The binder, a nanobody, covers a mixed surface on the ribonuclease P protein component from an unclassified Ferrovum species. Loops, helices and strands all contribute to this surface, which sets greasy side chains beside charged groups of both signs. All poses and effects described here are computed from modelled interfaces; none is measured by experiment. Residues are numbered sequentially along each chain, not by an antibody scheme.

Target sequence: MANEKSFVGCDFNAVLARRCGKRGKLFRLFALPNGLDYGRFGQTVAKKICPKAVSRNYMKRVTRQLFRKHASDLMGLDVVLMHQTPFTSFTYNDVALEFEYLVKAIQSCRDLSSI

Starting binder sequence: DVQLVESGGGLVQAGGSLRLSCAASGFTFSSYIMYWGRQAPGKGREWVSGISRSGTTTAYASSVKGRFTISRDNAKNTLYLQMNNLKPEDTALYYCVKGVPPSRYRRPPYDDGYYWGQGTQVTVSS

On the target, loop residues G35, L36, D37 and M75 form one part of the site. P33 and N34 lie beside it, and the helix residues Q107 and R110 form another part. In the starting model, the binder's CDR1 places I33 against G35, L36 and M75, and Y35 against R110. In CDR2, R53 forms a salt bridge with D37, S52 packs against the same aspartate, and A59 rests on D73. Framework W47 covers Q107 and R110. From CDR3, V100 touches P33, S103 hydrogen-bonds to N34 and R40, and Y114 reaches P33, R110 and L112. This binder is the first working design.

## Variant S52→L

Basically, S52→L pushes predicted binding sharply downward, and the working design stays as it is. Binder S52, in CDR2, is a small polar residue packed against target D37. With leucine there, the model no longer settles on a reliable pose, so no new contacts can be read. A likely reason is that a bulkier, greasy side chain suits the space beside a charged aspartate poorly.

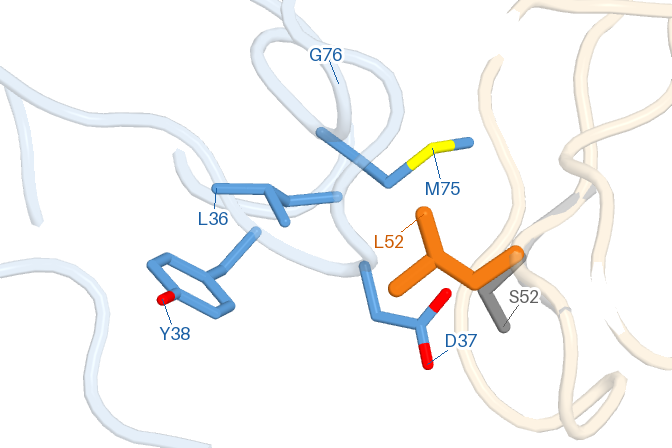
S52→L near target L36, D37 and M75, with the old side chain in gray, the new one in orange and the target in blue, laid onto the earlier design's pose. Here and below, any dashes link polar atoms that lie close in one sampled model; the text counts only contacts that most of the models share.

## Variant I33→V

Regarding the target, the I33→V variant is predicted to be a much worse binder than the working design, and it is not carried forward. Binder I33, in CDR1, packs against target G35, L36 and M75. Valine is also greasy but slightly smaller, and the model loses a dependable pose. Reduced filling of this pocket may contribute, though so small a change in size hardly accounts for so large a drop.

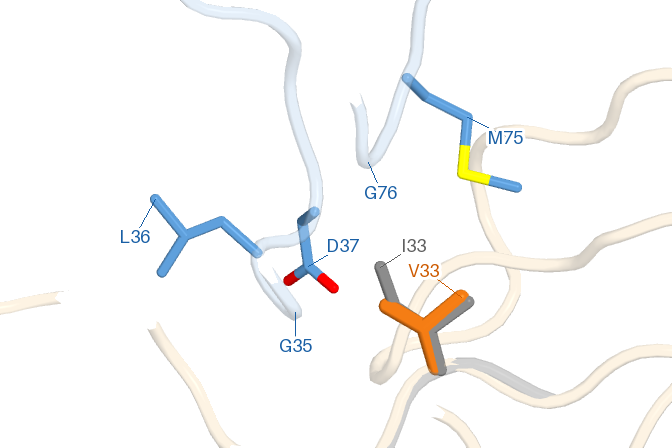
I33→V beside target G35, L36 and M75.

## Variant T58→S

Predicted binding to the target under T58→S is preserved, with no gain that would replace the working design. Binder T58, in CDR2, makes only marginal contact with target S72. The serine is similarly marginal, touching S72 and M75 lightly. The mutation removes one methyl group and keeps the hydroxyl, so a small effect is unsurprising at a position that contributes little contact.

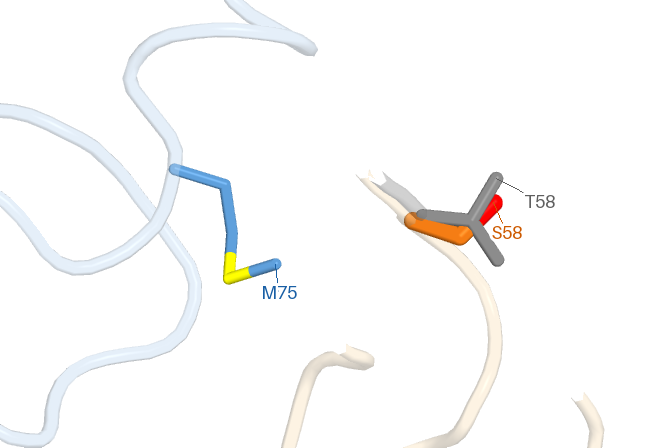
T58→S near target M75.

## Variant I51→F

Basically, I51→F pushes predicted binding downward, so the working design remains in place. Binder I51, in CDR2, only grazes target M75, and the phenylalanine does no more. Nearby S54 gains hydrogen bonds to target D37 through both its backbone and its side chain, yet the prediction still worsens. The added aromatic bulk may carry a cost that the listed contacts do not show.

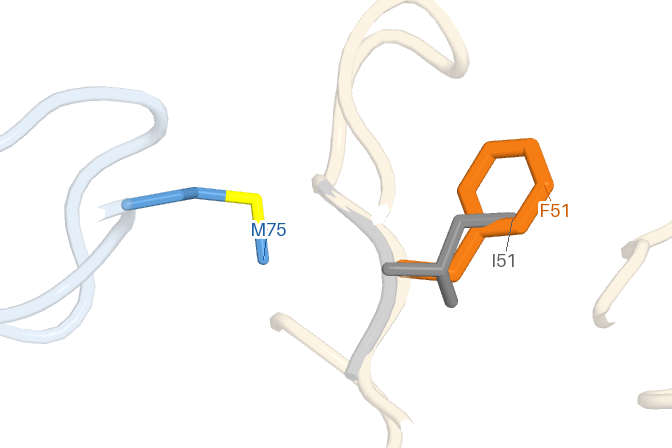
I51→F near target M75.

## Variant Y105→H

Regarding the target, the Y105→H variant is predicted to be about as good a binder as the working design, which is kept. Binder Y105, in CDR3, lightly touches target R40, and the histidine has no steady contact. Elsewhere in CDR3, P108 begins to pack on target L32 while Y114 loses its packing on R110. The gain and the loss may roughly offset each other.

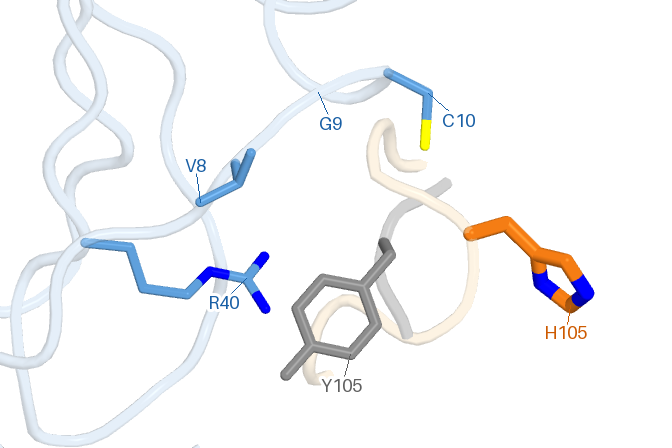
Y105→H near target G9, C10 and R40.

## Variant V100→I

Predicted binding to the target under V100→I is essentially unchanged, and the mutation is not adopted. Binder V100, in CDR3, packs against target P33. Isoleucine keeps that contact and extends to N34 and G35. The larger greasy side chain therefore touches more of the target without a predicted benefit, perhaps because the added contact is small.

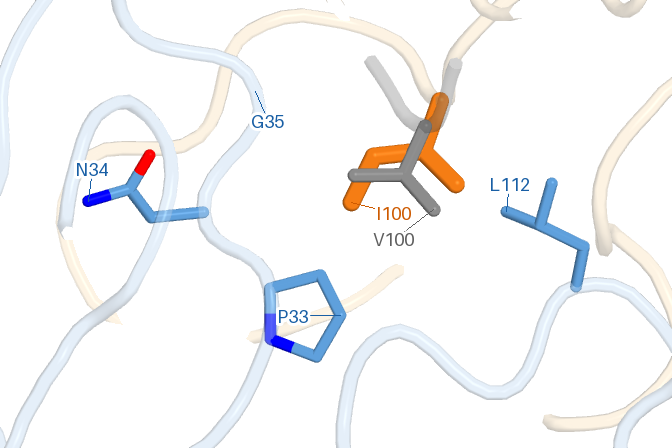
V100→I beside target P33, N34 and G35.

## Variant A59→M

Basically, A59→M pushes predicted binding upward, and the variant becomes the working design. Binder A59, in CDR2, packs on target D73. The methionine instead packs on M75 and R110. In the new model, P108 also packs on target L32, and framework W116 hydrogen-bonds to D111. The likely advantage is size: a long, greasy side chain can cover surface that alanine cannot reach.

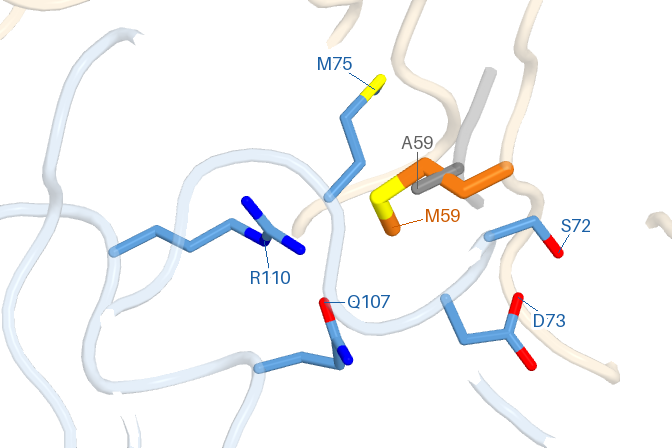
A59→M among target D73, M75, Q107 and R110.

## Variant I33→E

Regarding the target, the I33→E variant is predicted to be a much worse binder than the working design, which still carries M59 and is retained. Binder I33 again starts from its packing on target G35, L36 and M75. With glutamate, no reliable pose remains. A negative charge is probably a poor match for this largely greasy contact, particularly with the like-charged D37 nearby.

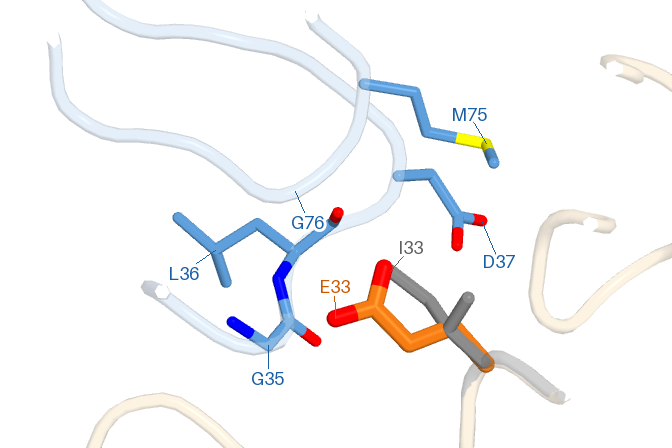
I33→E near target L36, D37 and M75, laid onto the earlier design's pose.

## Variant I51→K

Predicted binding to the target under I51→K is about the same, so the working design does not change. Binder I51 and its lysine replacement both make only slight contact with target M75. Around them, the S54 backbone gains a hydrogen bond to D37, while M59 packs on D73 rather than M75. Lysine's charge appears tolerable here, perhaps because the position is only lightly engaged.

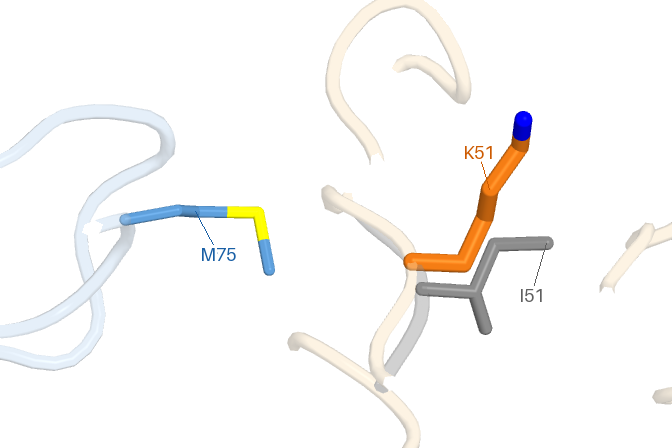
I51→K near target M75.

## Variant G113→F

Basically, G113→F pushes predicted binding downward, and the mutation is left out. Binder G113, in CDR3, only brushes target S113, and the phenylalanine makes no steady contact. Two contacts elsewhere also disappear: P108 with target L32, and W116 with D111. A large aromatic group in place of glycine may disturb its surroundings without finding a surface to cover.

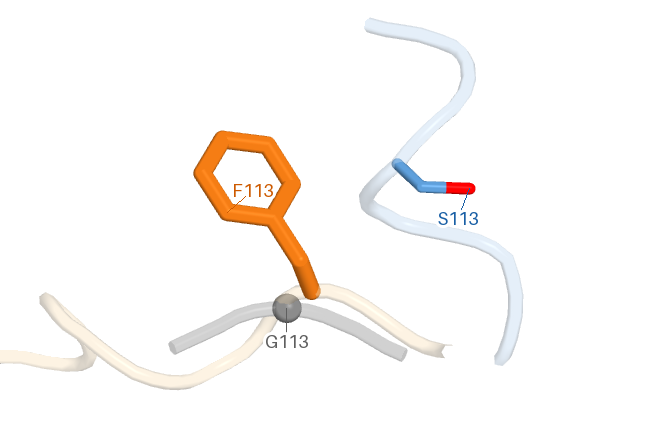
G113→F near target S113.

## Variant R53→L

Regarding the target, the R53→L variant is predicted to be a worse binder than the working design, so R53 stays. This CDR2 arginine holds target D37 through a salt bridge, packing and a backbone hydrogen bond. Leucine retains only the packing. I33 also loses G35, P108 loses L32, and W116 loses its hydrogen bond to D111. The lost charge pairing with D37 is a probable contributor.

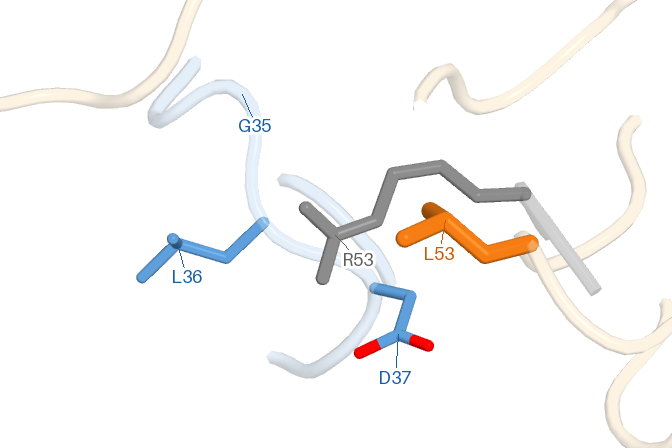
R53→L beside target G35, L36 and D37.

## Variant Y35→V

Predicted binding to the target under Y35→V is severely impaired, and the working design is unchanged. Binder Y35, in CDR1, both packs on target R110 and hydrogen-bonds to it. With valine, the model gives no pose that can be trusted. Valine is smaller and has neither the aromatic ring nor the hydroxyl, so it likely cannot replace tyrosine's contacts with the arginine.

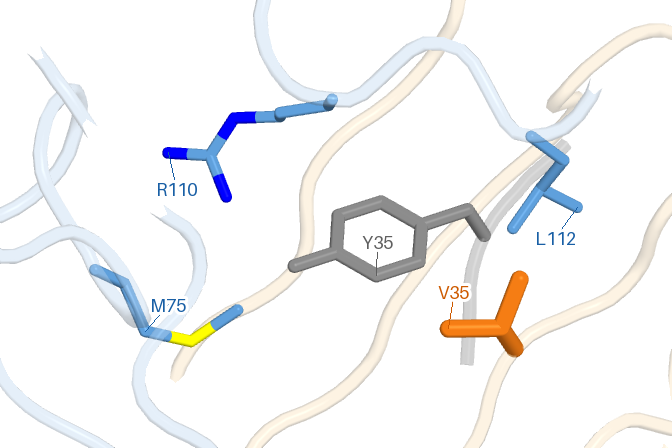
Y35→V near target M75, R110 and L112.

## Variant P108→F

Basically, P108→F pushes predicted binding downward, and P108 is retained. This CDR3 proline packs against target A14 and L32. The phenylalanine has no steady contact, the whole pose shifts, and W116 loses its hydrogen bond to D111. The larger aromatic side chain probably does not fit where proline sits, although the shift makes a purely local explanation uncertain.

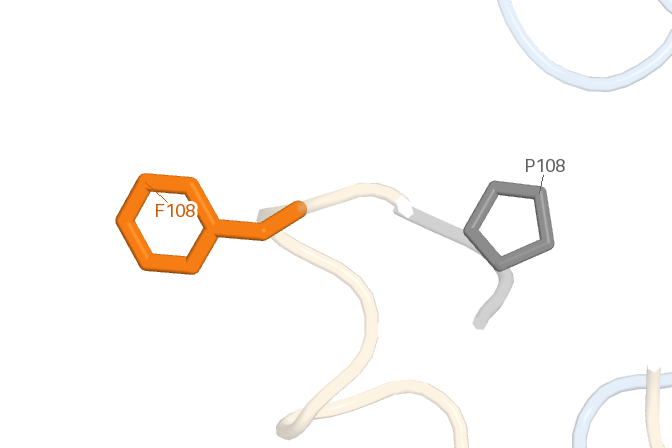
P108→F with the old binder laid onto the new pose; no target residue lies close enough to be drawn.

## Variant R53→N

Regarding the target, the R53→N variant is predicted to be a much worse binder than the working design, and it is set aside. R53 begins with the same salt bridge, packing and backbone hydrogen bond to target D37. Asparagine leaves no reliable pose. It is polar but shorter and uncharged, so it cannot form the salt bridge. Why it fares worse than leucine is not clear from the contacts.

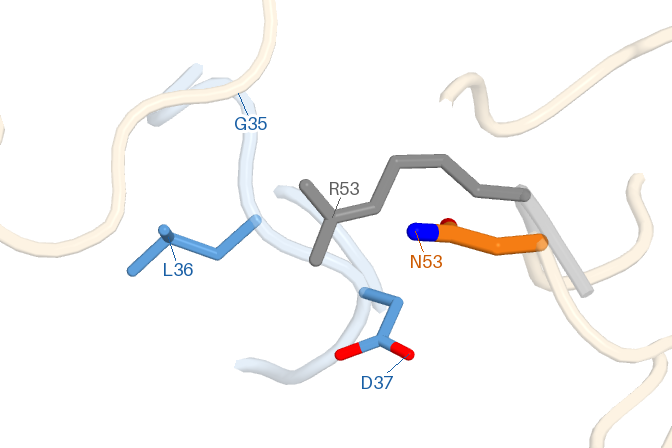
R53→N beside target G35, L36 and D37.

## Variant Y114→P

Predicted binding to the target under Y114→P is improved, and the working design now carries P114 together with M59. Binder Y114, in CDR3, packs on target P33, R110 and D111, and its side chain hydrogen-bonds to the backbone of R110. Proline keeps only the packing on D111. The contact list therefore points the other way and does not explain the gain.

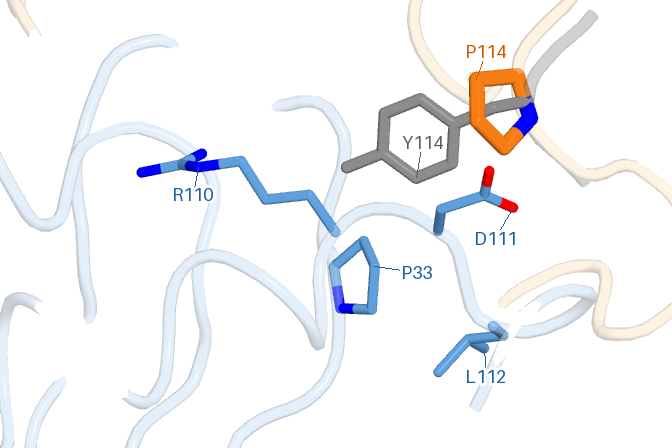
Y114→P near target P33, R110 and D111.

## Variant M59→A

Basically, M59→A pushes predicted binding downward, so M59 is kept. The methionine packs on target M75 and R110, whereas alanine makes only faint contact with S72, D73 and M75. The pose also shifts, with W47 losing D111 and binder Y110 losing target R18. Loss of side-chain length is the likely starting point, consistent with the earlier gain from the reverse mutation.

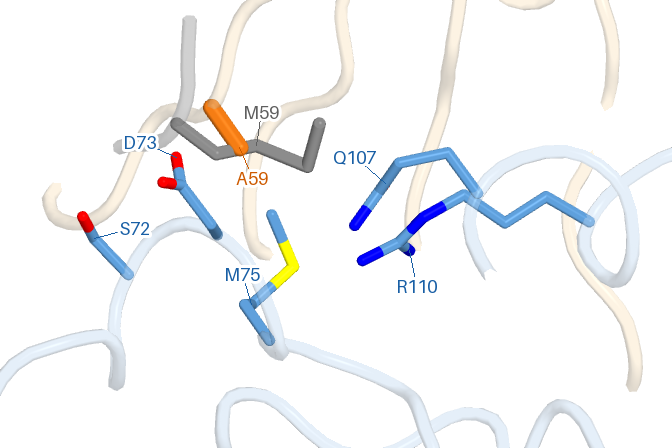
M59→A among target D73, M75, Q107 and R110.

## Variant Y35→A

Regarding the target, the Y35→A variant is predicted to be a worse binder than the working design, and Y35 remains. Alanine loses both the packing on target R110 and the hydrogen bond to it. W116 gains packing on D111, but I33 and M59 both lose M75, and P114 loses D111. The small side chain probably leaves R110 uncovered, as valine may also do.

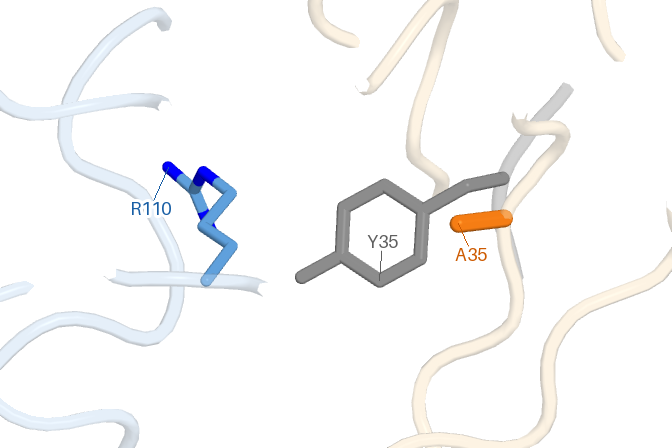
Y35→A near target R110.

## Variant G113→D

Predicted binding to the target under G113→D is improved, and the mutation joins the working design. Binder G113 has no steady target contact in this model. The new aspartate lies close to target D111, which carries the same negative charge. That proximity would ordinarily be unfavorable, so the contacts do not account for the gain.

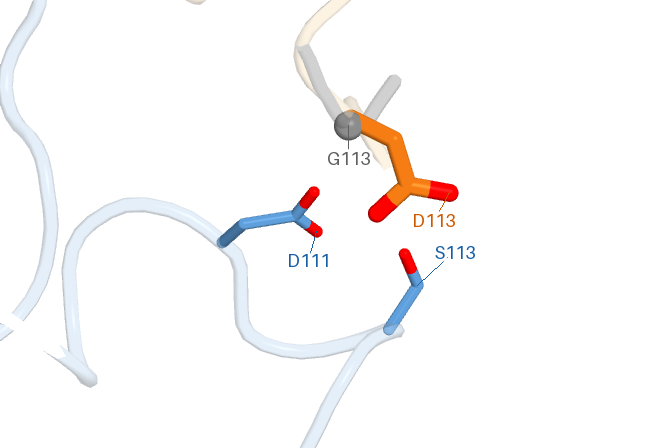
G113→D near target D111 and S113.

## Final design

The last working design is also the overall best, combining A59→M, Y114→P and G113→D. It is predicted to be a far better binder than the starting design, with a confidently modelled interface. I33, S52 and R53 keep their original target contacts, while M59 covers M75 and R110. Binder Y110 packs on target R18 and L32, and W116 hydrogen-bonds to D111.

Final binder sequence: DVQLVESGGGLVQAGGSLRLSCAASGFTFSSYIMYWGRQAPGKGREWVSGISRSGTTTMYASSVKGRFTISRDNAKNTLYLQMNNLKPEDTALYYCVKGVPPSRYRRPPYDDDPYWGQGTQVTVSS

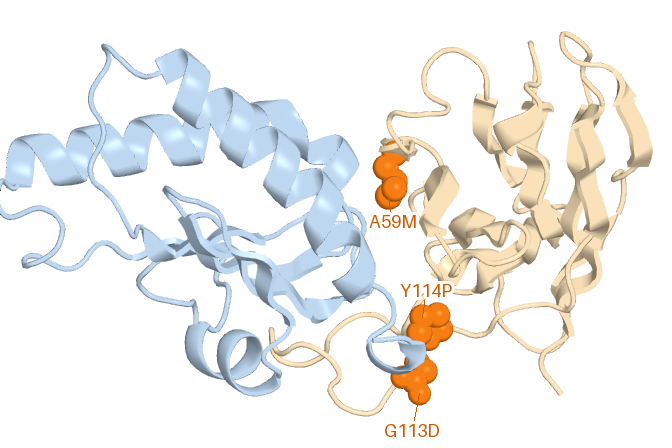
The whole final complex, with the target in pale blue, the binder in pale orange, and M59, D113 and P114 as orange spheres.

## What this target wants from a binder

The predictions favor a greasy side chain of isoleucine's size at position 33, facing target G35, L36 and M75; both a slightly smaller residue and a charged one fare far worse. Beside it, they favor a small polar residue at 52 and an arginine at 53, where the positive charge can pair with target D37. Leucine at 53 keeps some packing but not the predicted strength.

Against target R110, they favor tyrosine at 35 over valine or alanine. They also favor a long, greasy methionine at 59 over alanine, a preference seen in two different backgrounds.

In CDR3, proline is preferred to phenylalanine at 108 and to tyrosine at 114. Aspartate is favored over glycine at 113, while phenylalanine is not, but those two mutations are tried in different backgrounds. The benefits of P114 and D113 lack a contact-based explanation, so they are weaker grounds for a general rule; D113 in particular does not show that negative charge near D111 is generally helpful.

Positions 51, 58, 100 and 105 each tolerate at least one mutation with little predicted change, though phenylalanine at 51 is unfavorable. Overall, the predictions advise against adding aromatic bulk at 51, 108 or 113, and against giving up the contacts with D37 and R110. W47, T57, S103, Y110 and W116 also touch the target in the final model, but none is mutated here, so their individual importance remains open.